Biochemist: A tryptophan sits among the leucine and isoleucine side chains of this site. What protein is it in, and what faces it?

Structural biologist: The target is a DNA-binding helix-turn-helix protein from Providencia, possibly one domain of it, facing a 91-residue minibinder. All the structures are computed, as is every verdict on whether a change helps, harms or preserves binding.

Biochemist: Here is the target: MKSNIISGQVGAFLRKSRKEKNMTGKQLAKLIGISQQQISRYEMGITSITLEQLDHFLIVLDKRWIDVINYIEKNTESEKRTENKGSMNKYTSWGDYSTKNIINNC

And here is the starting binder: SSDEEFEKALKAIVKRVNALSDNEEDQELAIFFILKLIQLFMKDGLPAKLDVEEVLSLFKKVKKAKSSKDKEQVSEEKVVNYVKKIKKARQ

A model of the two together, with the target as the first chain:
Amino acid sequence: MKSNIISGQVGAFLRKSRKEKNMTGKQLAKLIGISQQQISRYEMGITSITLEQLDHFLIVLDKRWIDVINYIEKNTESEKRTENKGSMNKYTSWGDYSTKNIINNC
Amino acid sequence: SSDEEFEKALKAIVKRVNALSDNEEDQELAIFFILKLIQLFMKDGLPAKLDVEEVLSLFKKVKKAKSSKDKEQVSEEKVVNYVKKIKKARQ
């Protein structure tokens, strides 16, 4: 696990967790006490997050620190498995961290 | 349950490590350290409890490494050795 990948995966986890609660970015921003633009930047992995800020997100989103690792491990394994996704989508998705695409069923 | 005790100790560690993390570099290191700790314990089964003071001692040593590259490497090495130590003590 590398630190430069962590910001992106943590951000994606936060976005997924927010959407699971049917919460808008504006609603989350109000609960956290920051701007909606800052929520978007955290979710995209552009802004470095602190321990205190991440813990605050987890509390508001009703998530545990263990849930962050479960997400990262699941998506790291998914990245290794998605060798053939290129056939469906030629453009990189928001959280695409695939290292290899193999088109096998055309 | 042991999962609840692990989470309680982990929350205490997060608070204590945050208090030791005064700048952006320290915060990035802290995130890396915490996530690596959890990752390695999940692979080998979660312990009934973490020794909060021992983990804090590890983080303090990581912060004193010479450079940012060394800090990440030292963090990984110390966490790996800690997990091995706990696993061996359970045998």

How do they meet?

Structural biologist: The binder's first two helices cover the target's Leu51, Trp65 and Ile69, with polar contacts around the edge. Each mutant is compared with the parent, the best design up to that point.

Biochemist: What does Asp22Lys/Gln39Lys/Glu72Lys do?

Structural biologist: Predicted affinity is lower. Lys39, in the second helix, trades a hydrogen bond to target Glu73 for a salt bridge, but Lys72, in the fourth, loses the bond to target Ser3. Loop position 22 makes no steady contact either way.

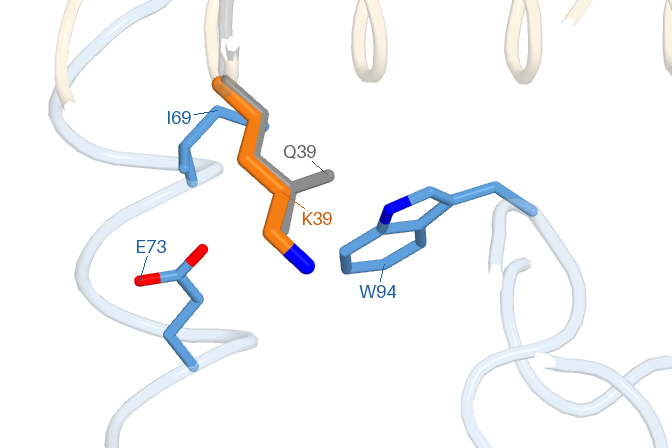
Gln39Lys near target Ile69, Glu73 and Trp94, with the old side chain gray, the new one orange and target residues blue. Each close-up shows one of several predicted models, with close polar atoms joined by dashes; the text goes by what most predictions agree on, which may be fewer bonds.

Biochemist: And Asn23Thr/Gln27Lys/Ser67Thr?

Structural biologist: It scores below the parent. Lys27, in the second helix, still lies against target Thr50 but lacks glutamine's hydrogen bond to the Leu51 backbone. Binder Glu24 also loses its bond to target Ser48. Both threonines are in loops without lasting target contact.

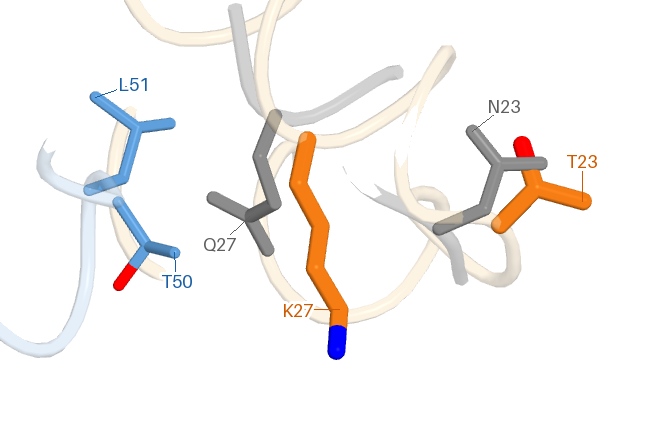
Gln27Lys and Asn23Thr, with target Thr50 and Leu51.

Biochemist: What about Val14Leu/Asn18Asp/Glu24Asp/Phe32Tyr?

Structural biologist: The modelled interface improves, and this becomes the parent. The binder shifts, and in its first helix the longer Leu14 reaches target Leu51 and Asp55 as well as Trp65. Asp18 adds hydrogen bonds to the backbone of target Leu51 and Glu52, despite the latter's like charge. Aspartate suits the exposed amides at the start of a helix, which may matter here. Asp24 touches target Ser48 without the earlier bond, and Tyr32 moves from target Ser3 and Ile6 to Trp94. No single change can take the credit.

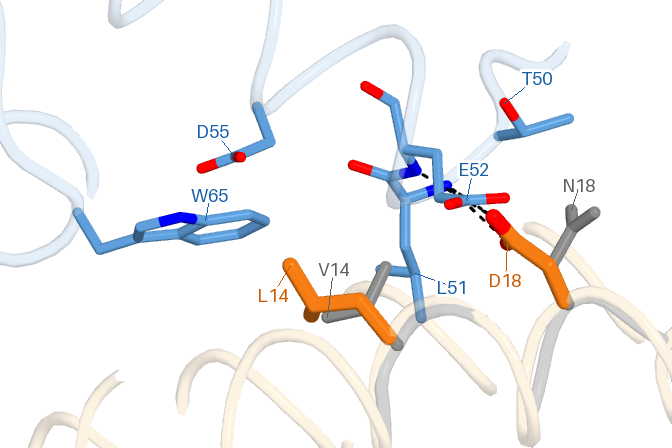
Asn18Asp and Val14Leu, with target Thr50, Leu51, Glu52, Asp55 and Trp65.

Biochemist: What happens with Leu35Gly?

Structural biologist: Predicted affinity is about the same, so the parent stays. Leucine, in the second helix, rests on target Trp65, Val68, Ile69 and Trp94, whereas glycine only grazes Trp65 and Ile69. The binder resettles and its Ile31 picks up target Val10 and Leu54, perhaps compensating.

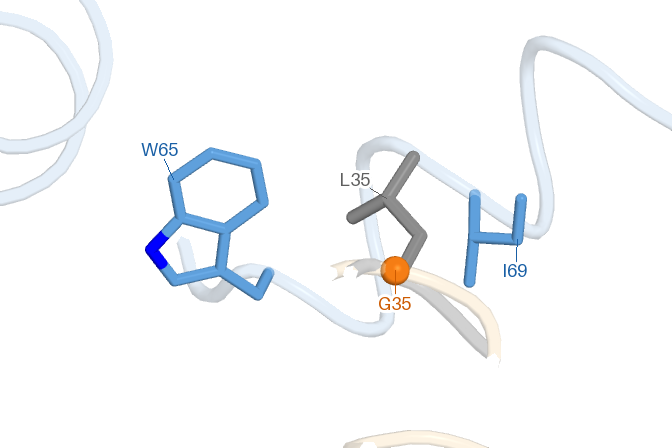
Leu35Gly, with target Trp65 and Ile69.

Biochemist: And Leu35Arg?

Structural biologist: This is predicted to weaken binding sharply. The pose moves, and arginine meets target Ile69 and Ile72 but leaves Trp65 and Val68. A long, charged side chain probably costs more in this greasy patch than an empty space does.

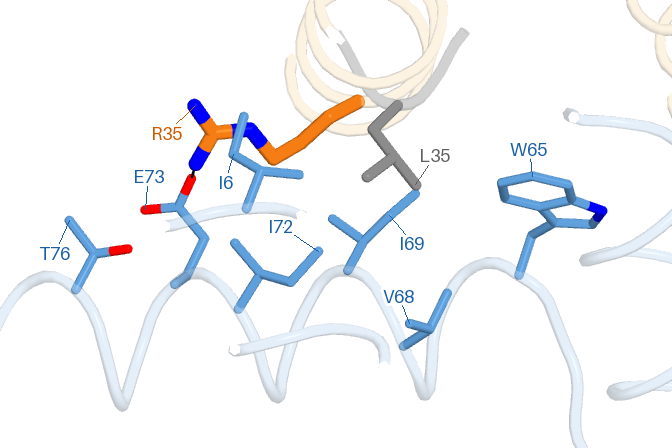
Leu35Arg, with target Trp65, Val68, Ile69 and Ile72.

Biochemist: How does Asp18Asn/Asp24Gln/Leu40Phe/Glu72Trp fare?

Structural biologist: The modelled interface deteriorates. Asn18 keeps both backbone hydrogen bonds, but Gln24 loosens from target Ser48, and Phe40 and Trp72 only brush the target. As the pose shifts, binder Glu28 loses its bond to the target Ser7 backbone. The blame can't be pinned on one change.

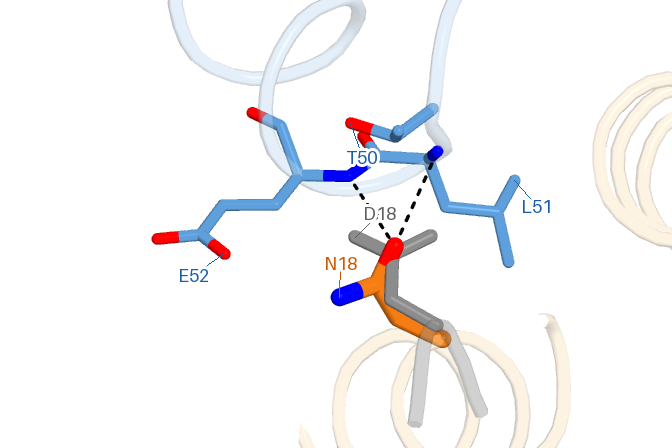
Asp18Asn, with target Thr50, Leu51 and Glu52.

Biochemist: What of Val17Leu?

Structural biologist: It scores level with the parent. Either side chain reaches from the first helix to target Leu51. Binder Ile31 gains contact with that leucine while Ala30 loses it, apparently an even trade.

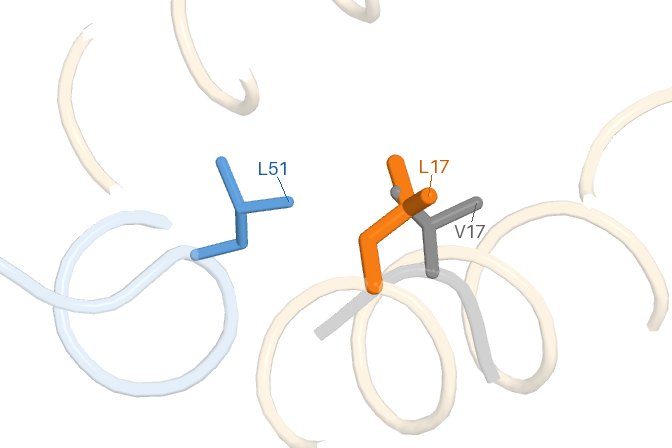
Val17Leu, with target Leu51.

Biochemist: What does Asp18Met do?

Structural biologist: Predicted affinity is far lower, and no reliable binding arrangement emerges. Methionine can't reproduce aspartate's hydrogen bonds to the backbone of target Leu51 and Glu52. As this is the only change, a short polar side chain seems important here.

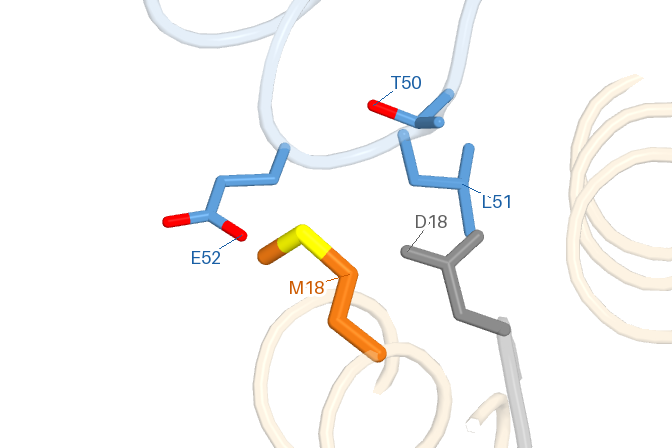
Asp18Met, with target Thr50, Leu51 and Glu52.

Biochemist: And Glu28Leu?

Structural biologist: Predicted binding is essentially unchanged. This second-helix position gives up its hydrogen bonds to target Ser7, but binder Asp24 and Gln27 both gain bonds to target Ser48, which may offset the loss.

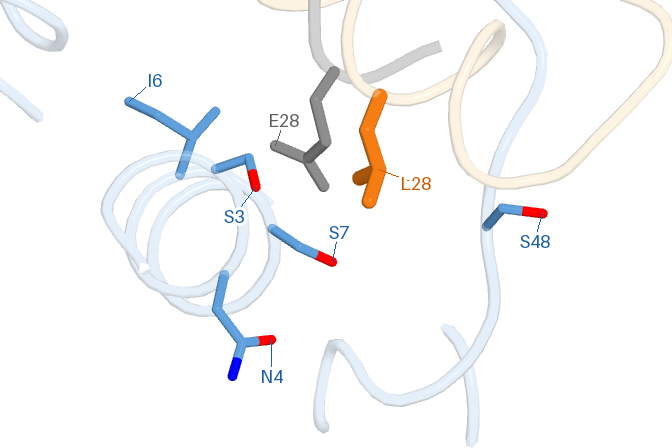
Glu28Leu, with target Ser3, Ser7 and Ser48.

Biochemist: What about Pro47Leu?

Structural biologist: It is predicted to stabilize the complex and becomes the parent. Neither residue at this loop position steadily touches the target. The pose shifts, bringing binder Lys11 against target Asp55 and taking binder Gln27 off target Thr50. Removing proline may relax the loop, but the contacts don't really explain the gain.

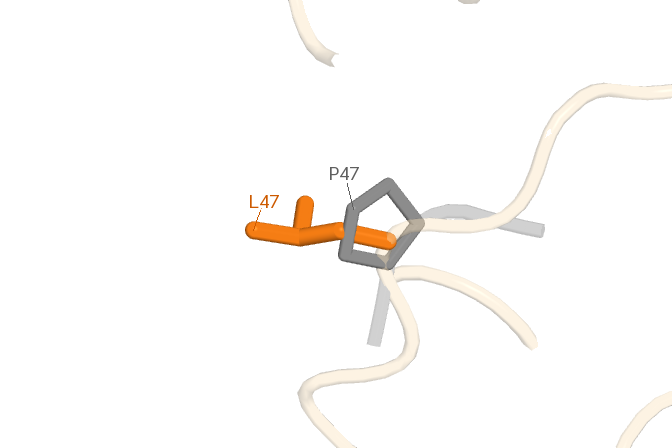
Pro47Leu, with no target residue close enough to be drawn.

Biochemist: How about Asp18Trp/Lys43Gln/Glu72Arg?

Structural biologist: It scores far below the parent, with no dependable pose. The changes remove Asp18's backbone-binding carboxylate, Lys43's salt bridge to target Glu73, and the acid at position 72 that bonds to target Ser3. Bulk at position 18 is a likely culprit, given the methionine result.

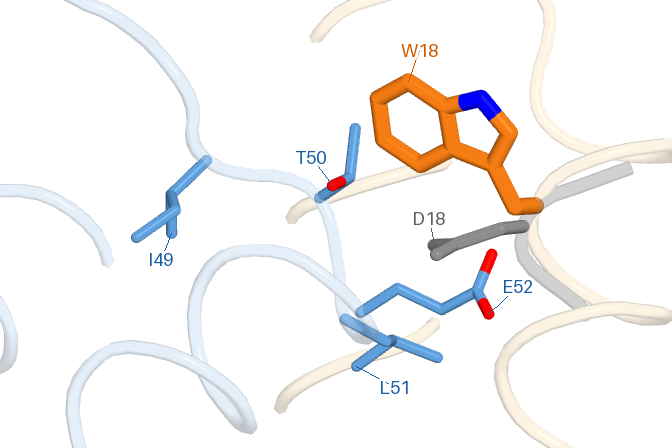
Asp18Trp, with target Thr50, Leu51 and Glu52.

Biochemist: And Leu14Ala/Glu28Asn/Tyr32His/Leu35Trp?

Structural biologist: The modelled interface deteriorates badly. In a shifted pose, Ala14 keeps only target Leu51, and Asn28 loses the bonds to target Ser7. His32 gains a bond to the target Met1 backbone, while Trp35 turns to target Met1, Ile6, Ile69 and Ile72. Both positions 14 and 35 leave the target's Trp65, which may contribute.

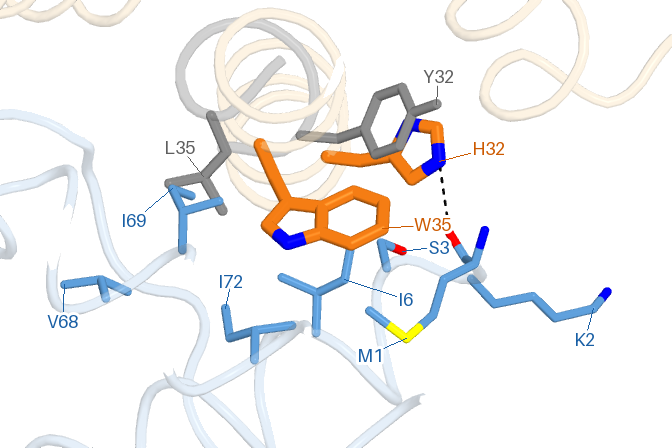
Leu35Trp and Tyr32His, with target Met1, Ile6, Ile69 and Ile72.

Biochemist: What does Lys15Glu/Glu28Arg/Ala30Ser/Gln39Asn give?

Structural biologist: Lower predicted affinity, and the pose moves. Glu15, in the first helix, puts a negative charge beside target Glu52. Arg28 only skims the target, Ser30 sets a hydroxyl against hydrophobic target Leu51, and the shorter Asn39 loses the bond to target Glu73. Any of these could hurt.

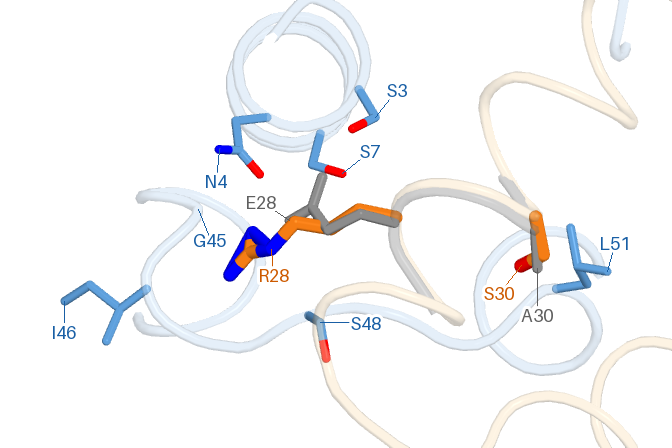
Glu28Arg and Ala30Ser, with target Ser3, Ser7, Ser48 and Leu51.

Biochemist: What about Leu14Val/Asp18Glu/Tyr32Phe/Leu35Glu?

Structural biologist: It is predicted to destabilize the complex severely, and no pose can be trusted. Positions 14 and 32 revert to their starting residues. Glu18 may be too long for aspartate's backbone bonds, and Glu35 would bring a charge to the target's Trp65, Val68 and Ile69.

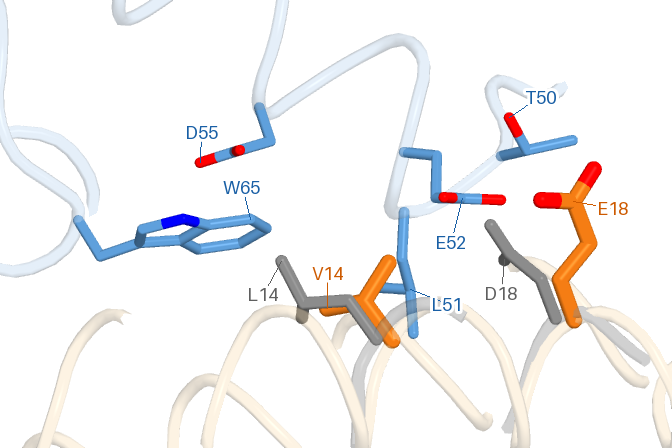
Asp18Glu and Leu14Val, with target Thr50, Leu51, Glu52, Asp55 and Trp65.

Biochemist: And Glu28Ile/Leu29Ile/Met42Gln?

Structural biologist: Predicted affinity falls steeply, again without a credible pose. In the parent, Glu28 bonds to target Ser7, Met42 lies on target Ile66, and Leu29 has no steady contact. Leucine is tolerated at 28, so losing those bonds is unlikely to be the whole cause. Adjacent beta-branched residues might strain the second helix, or glutamine might suit Ile66 poorly.

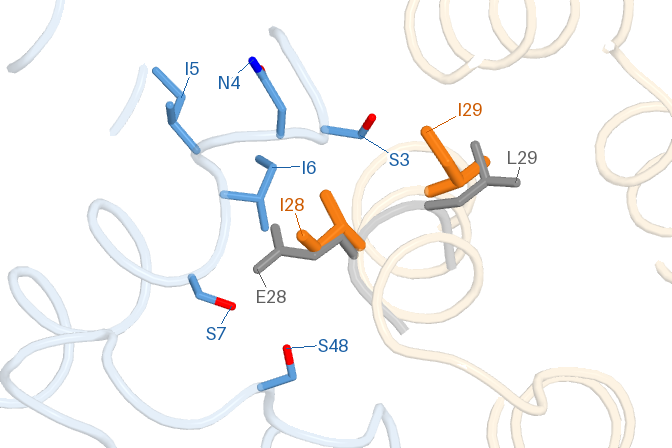
Glu28Ile and Leu29Ile, with target Ser3, Ile6, Ser7 and Ser48.

Biochemist: How does Leu14Glu/Asp18Ala/Leu29Trp/Glu72Leu do?

Structural biologist: It scores well below the parent and finds no convincing placement. Glu14 would carry a charge between target Leu51 and Trp65, near acidic Asp55. Ala18 and Leu72 can't make the side-chain hydrogen bonds of the acids they replace. The effect of Trp29 is unclear.

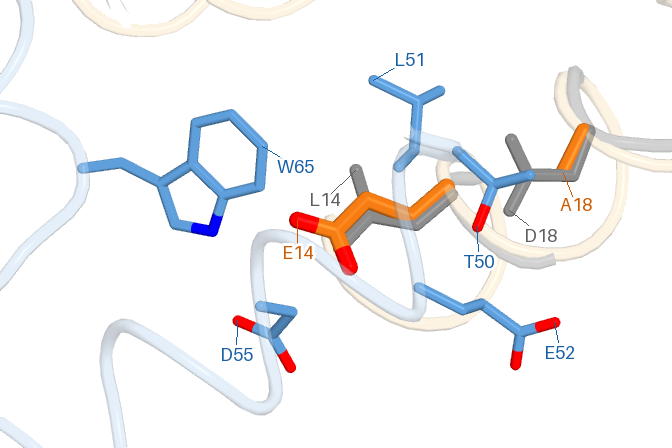
Leu14Glu and Asp18Ala, with target Leu51, Glu52, Asp55 and Trp65.

Biochemist: What of Gln27Lys/Glu28Asp/Glu76Asp?

Structural biologist: This is predicted to strengthen binding, so it is carried forward. Where glutamate bonded to target Ser7, Asp28 bonds to both Ser7 and Ser48 and touches Ile6. Lys27 adds target Thr50 to its Ser48 contact, and the binder's Asp24 backbone bonds to that serine too. Position 76, in the fourth helix, stays clear of the target. Lys27 also appears in an earlier mutant that scores below its parent, so its value may depend on context.

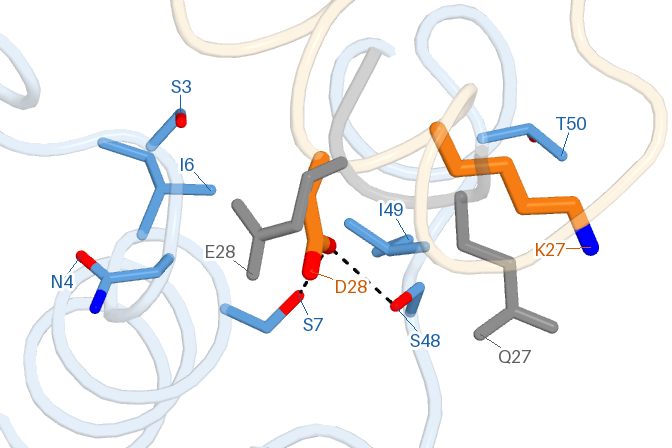
Glu28Asp and Gln27Lys, with target Ile6, Ser7, Ser48 and Thr50.

Biochemist: And Leu10Glu/Leu14Ala/Asp24Glu/Leu47Phe?

Structural biologist: Predicted affinity is much lower. The binder shifts, Glu10 in its first helix leaves target Trp65, and Ala14 gives up target Leu51, Asp55 and Trp65. Glu24 keeps its backbone bond to target Ser48, and Phe47 makes no lasting contact. Stripping two leucines off the tryptophan is the likeliest explanation.

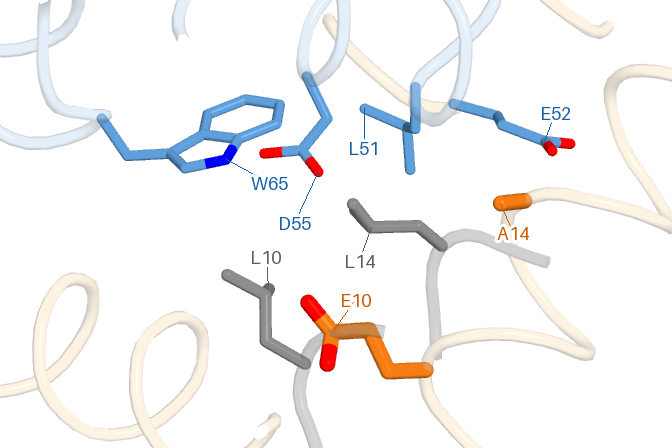
Leu14Ala and Leu10Glu, with target Leu51, Glu52, Asp55 and Trp65.

Biochemist: What does Ile34Met do?

Structural biologist: The modelled interface holds steady, and the parent is kept. From the second helix, isoleucine touches target Leu51 and Trp65, while methionine touches only Leu51. Neighboring side chains may cover the tryptophan well enough.

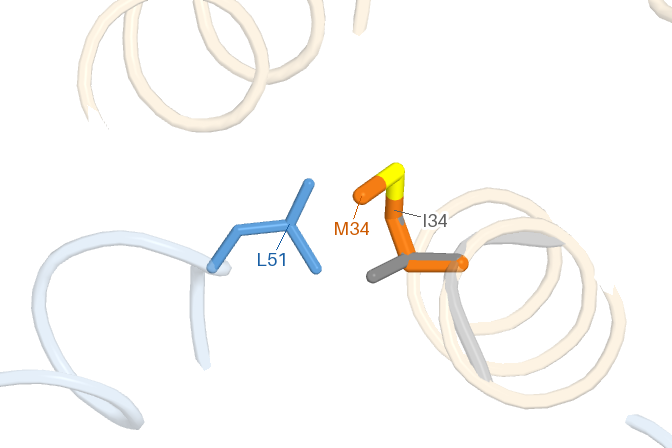
Ile34Met, with target Leu51.

Biochemist: Which design comes out best overall?

Structural biologist: The one carrying Val14Leu/Asn18Asp/Glu24Asp/Gln27Lys/Glu28Asp/Phe32Tyr/Pro47Leu/Glu76Asp. It scores far above the start, with a confidently predicted interface, though its real binding is unknown. Its sequence is: SSDEEFEKALKAILKRVDALSDNDEDKDLAIYFILKLIQLFMKDGLLAKLDVEEVLSLFKKVKKAKSSKDKEQVSDEKVVNYVKKIKKARQ

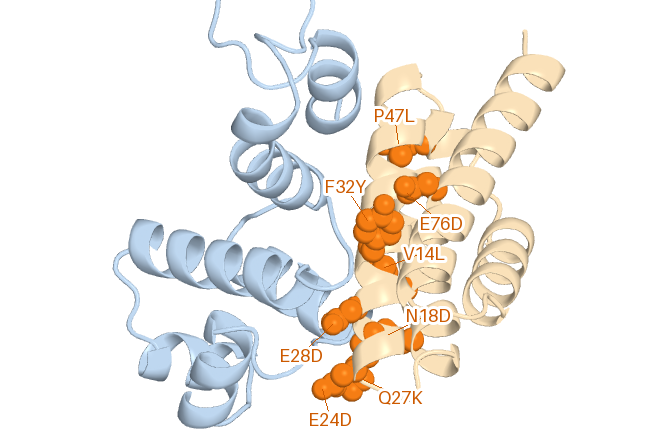
The final complex, with the target pale blue, the binder pale orange and side chains that differ from the start as orange spheres.

Biochemist: So what does this target want from a binder?

Structural biologist: The predictions favor hydrophobic cover for the target's Leu51, Trp65 and Ile69, supplied by binder Leu10, Leu14, Val17, Ile34, Leu35 and Ile38, with Met42 on target Ile66. Positions 17 and 34 accept similar side chains, and 35 even tolerates glycine.

They also favor a short hydrogen-bond acceptor at binder position 18, aspartate in the best design, facing the backbone of target Leu51 and Glu52. Around the edge, binder Asp28 links target Ser7 and Ser48, Glu72 holds target Ser3, Gln39 meets target Glu73, and Lys11 and Lys15 face target Asp55 and Glu52. These are less certain, since none is shown to help on its own. Away from the interface, leucine is preferred to proline at binder position 47.

The clearest things to avoid are a long hydrophobic side chain at binder position 18 and arginine at 35. Mutants with several changes also argue against acids at 10, 14, 15 or 35, and against shrinking Leu14.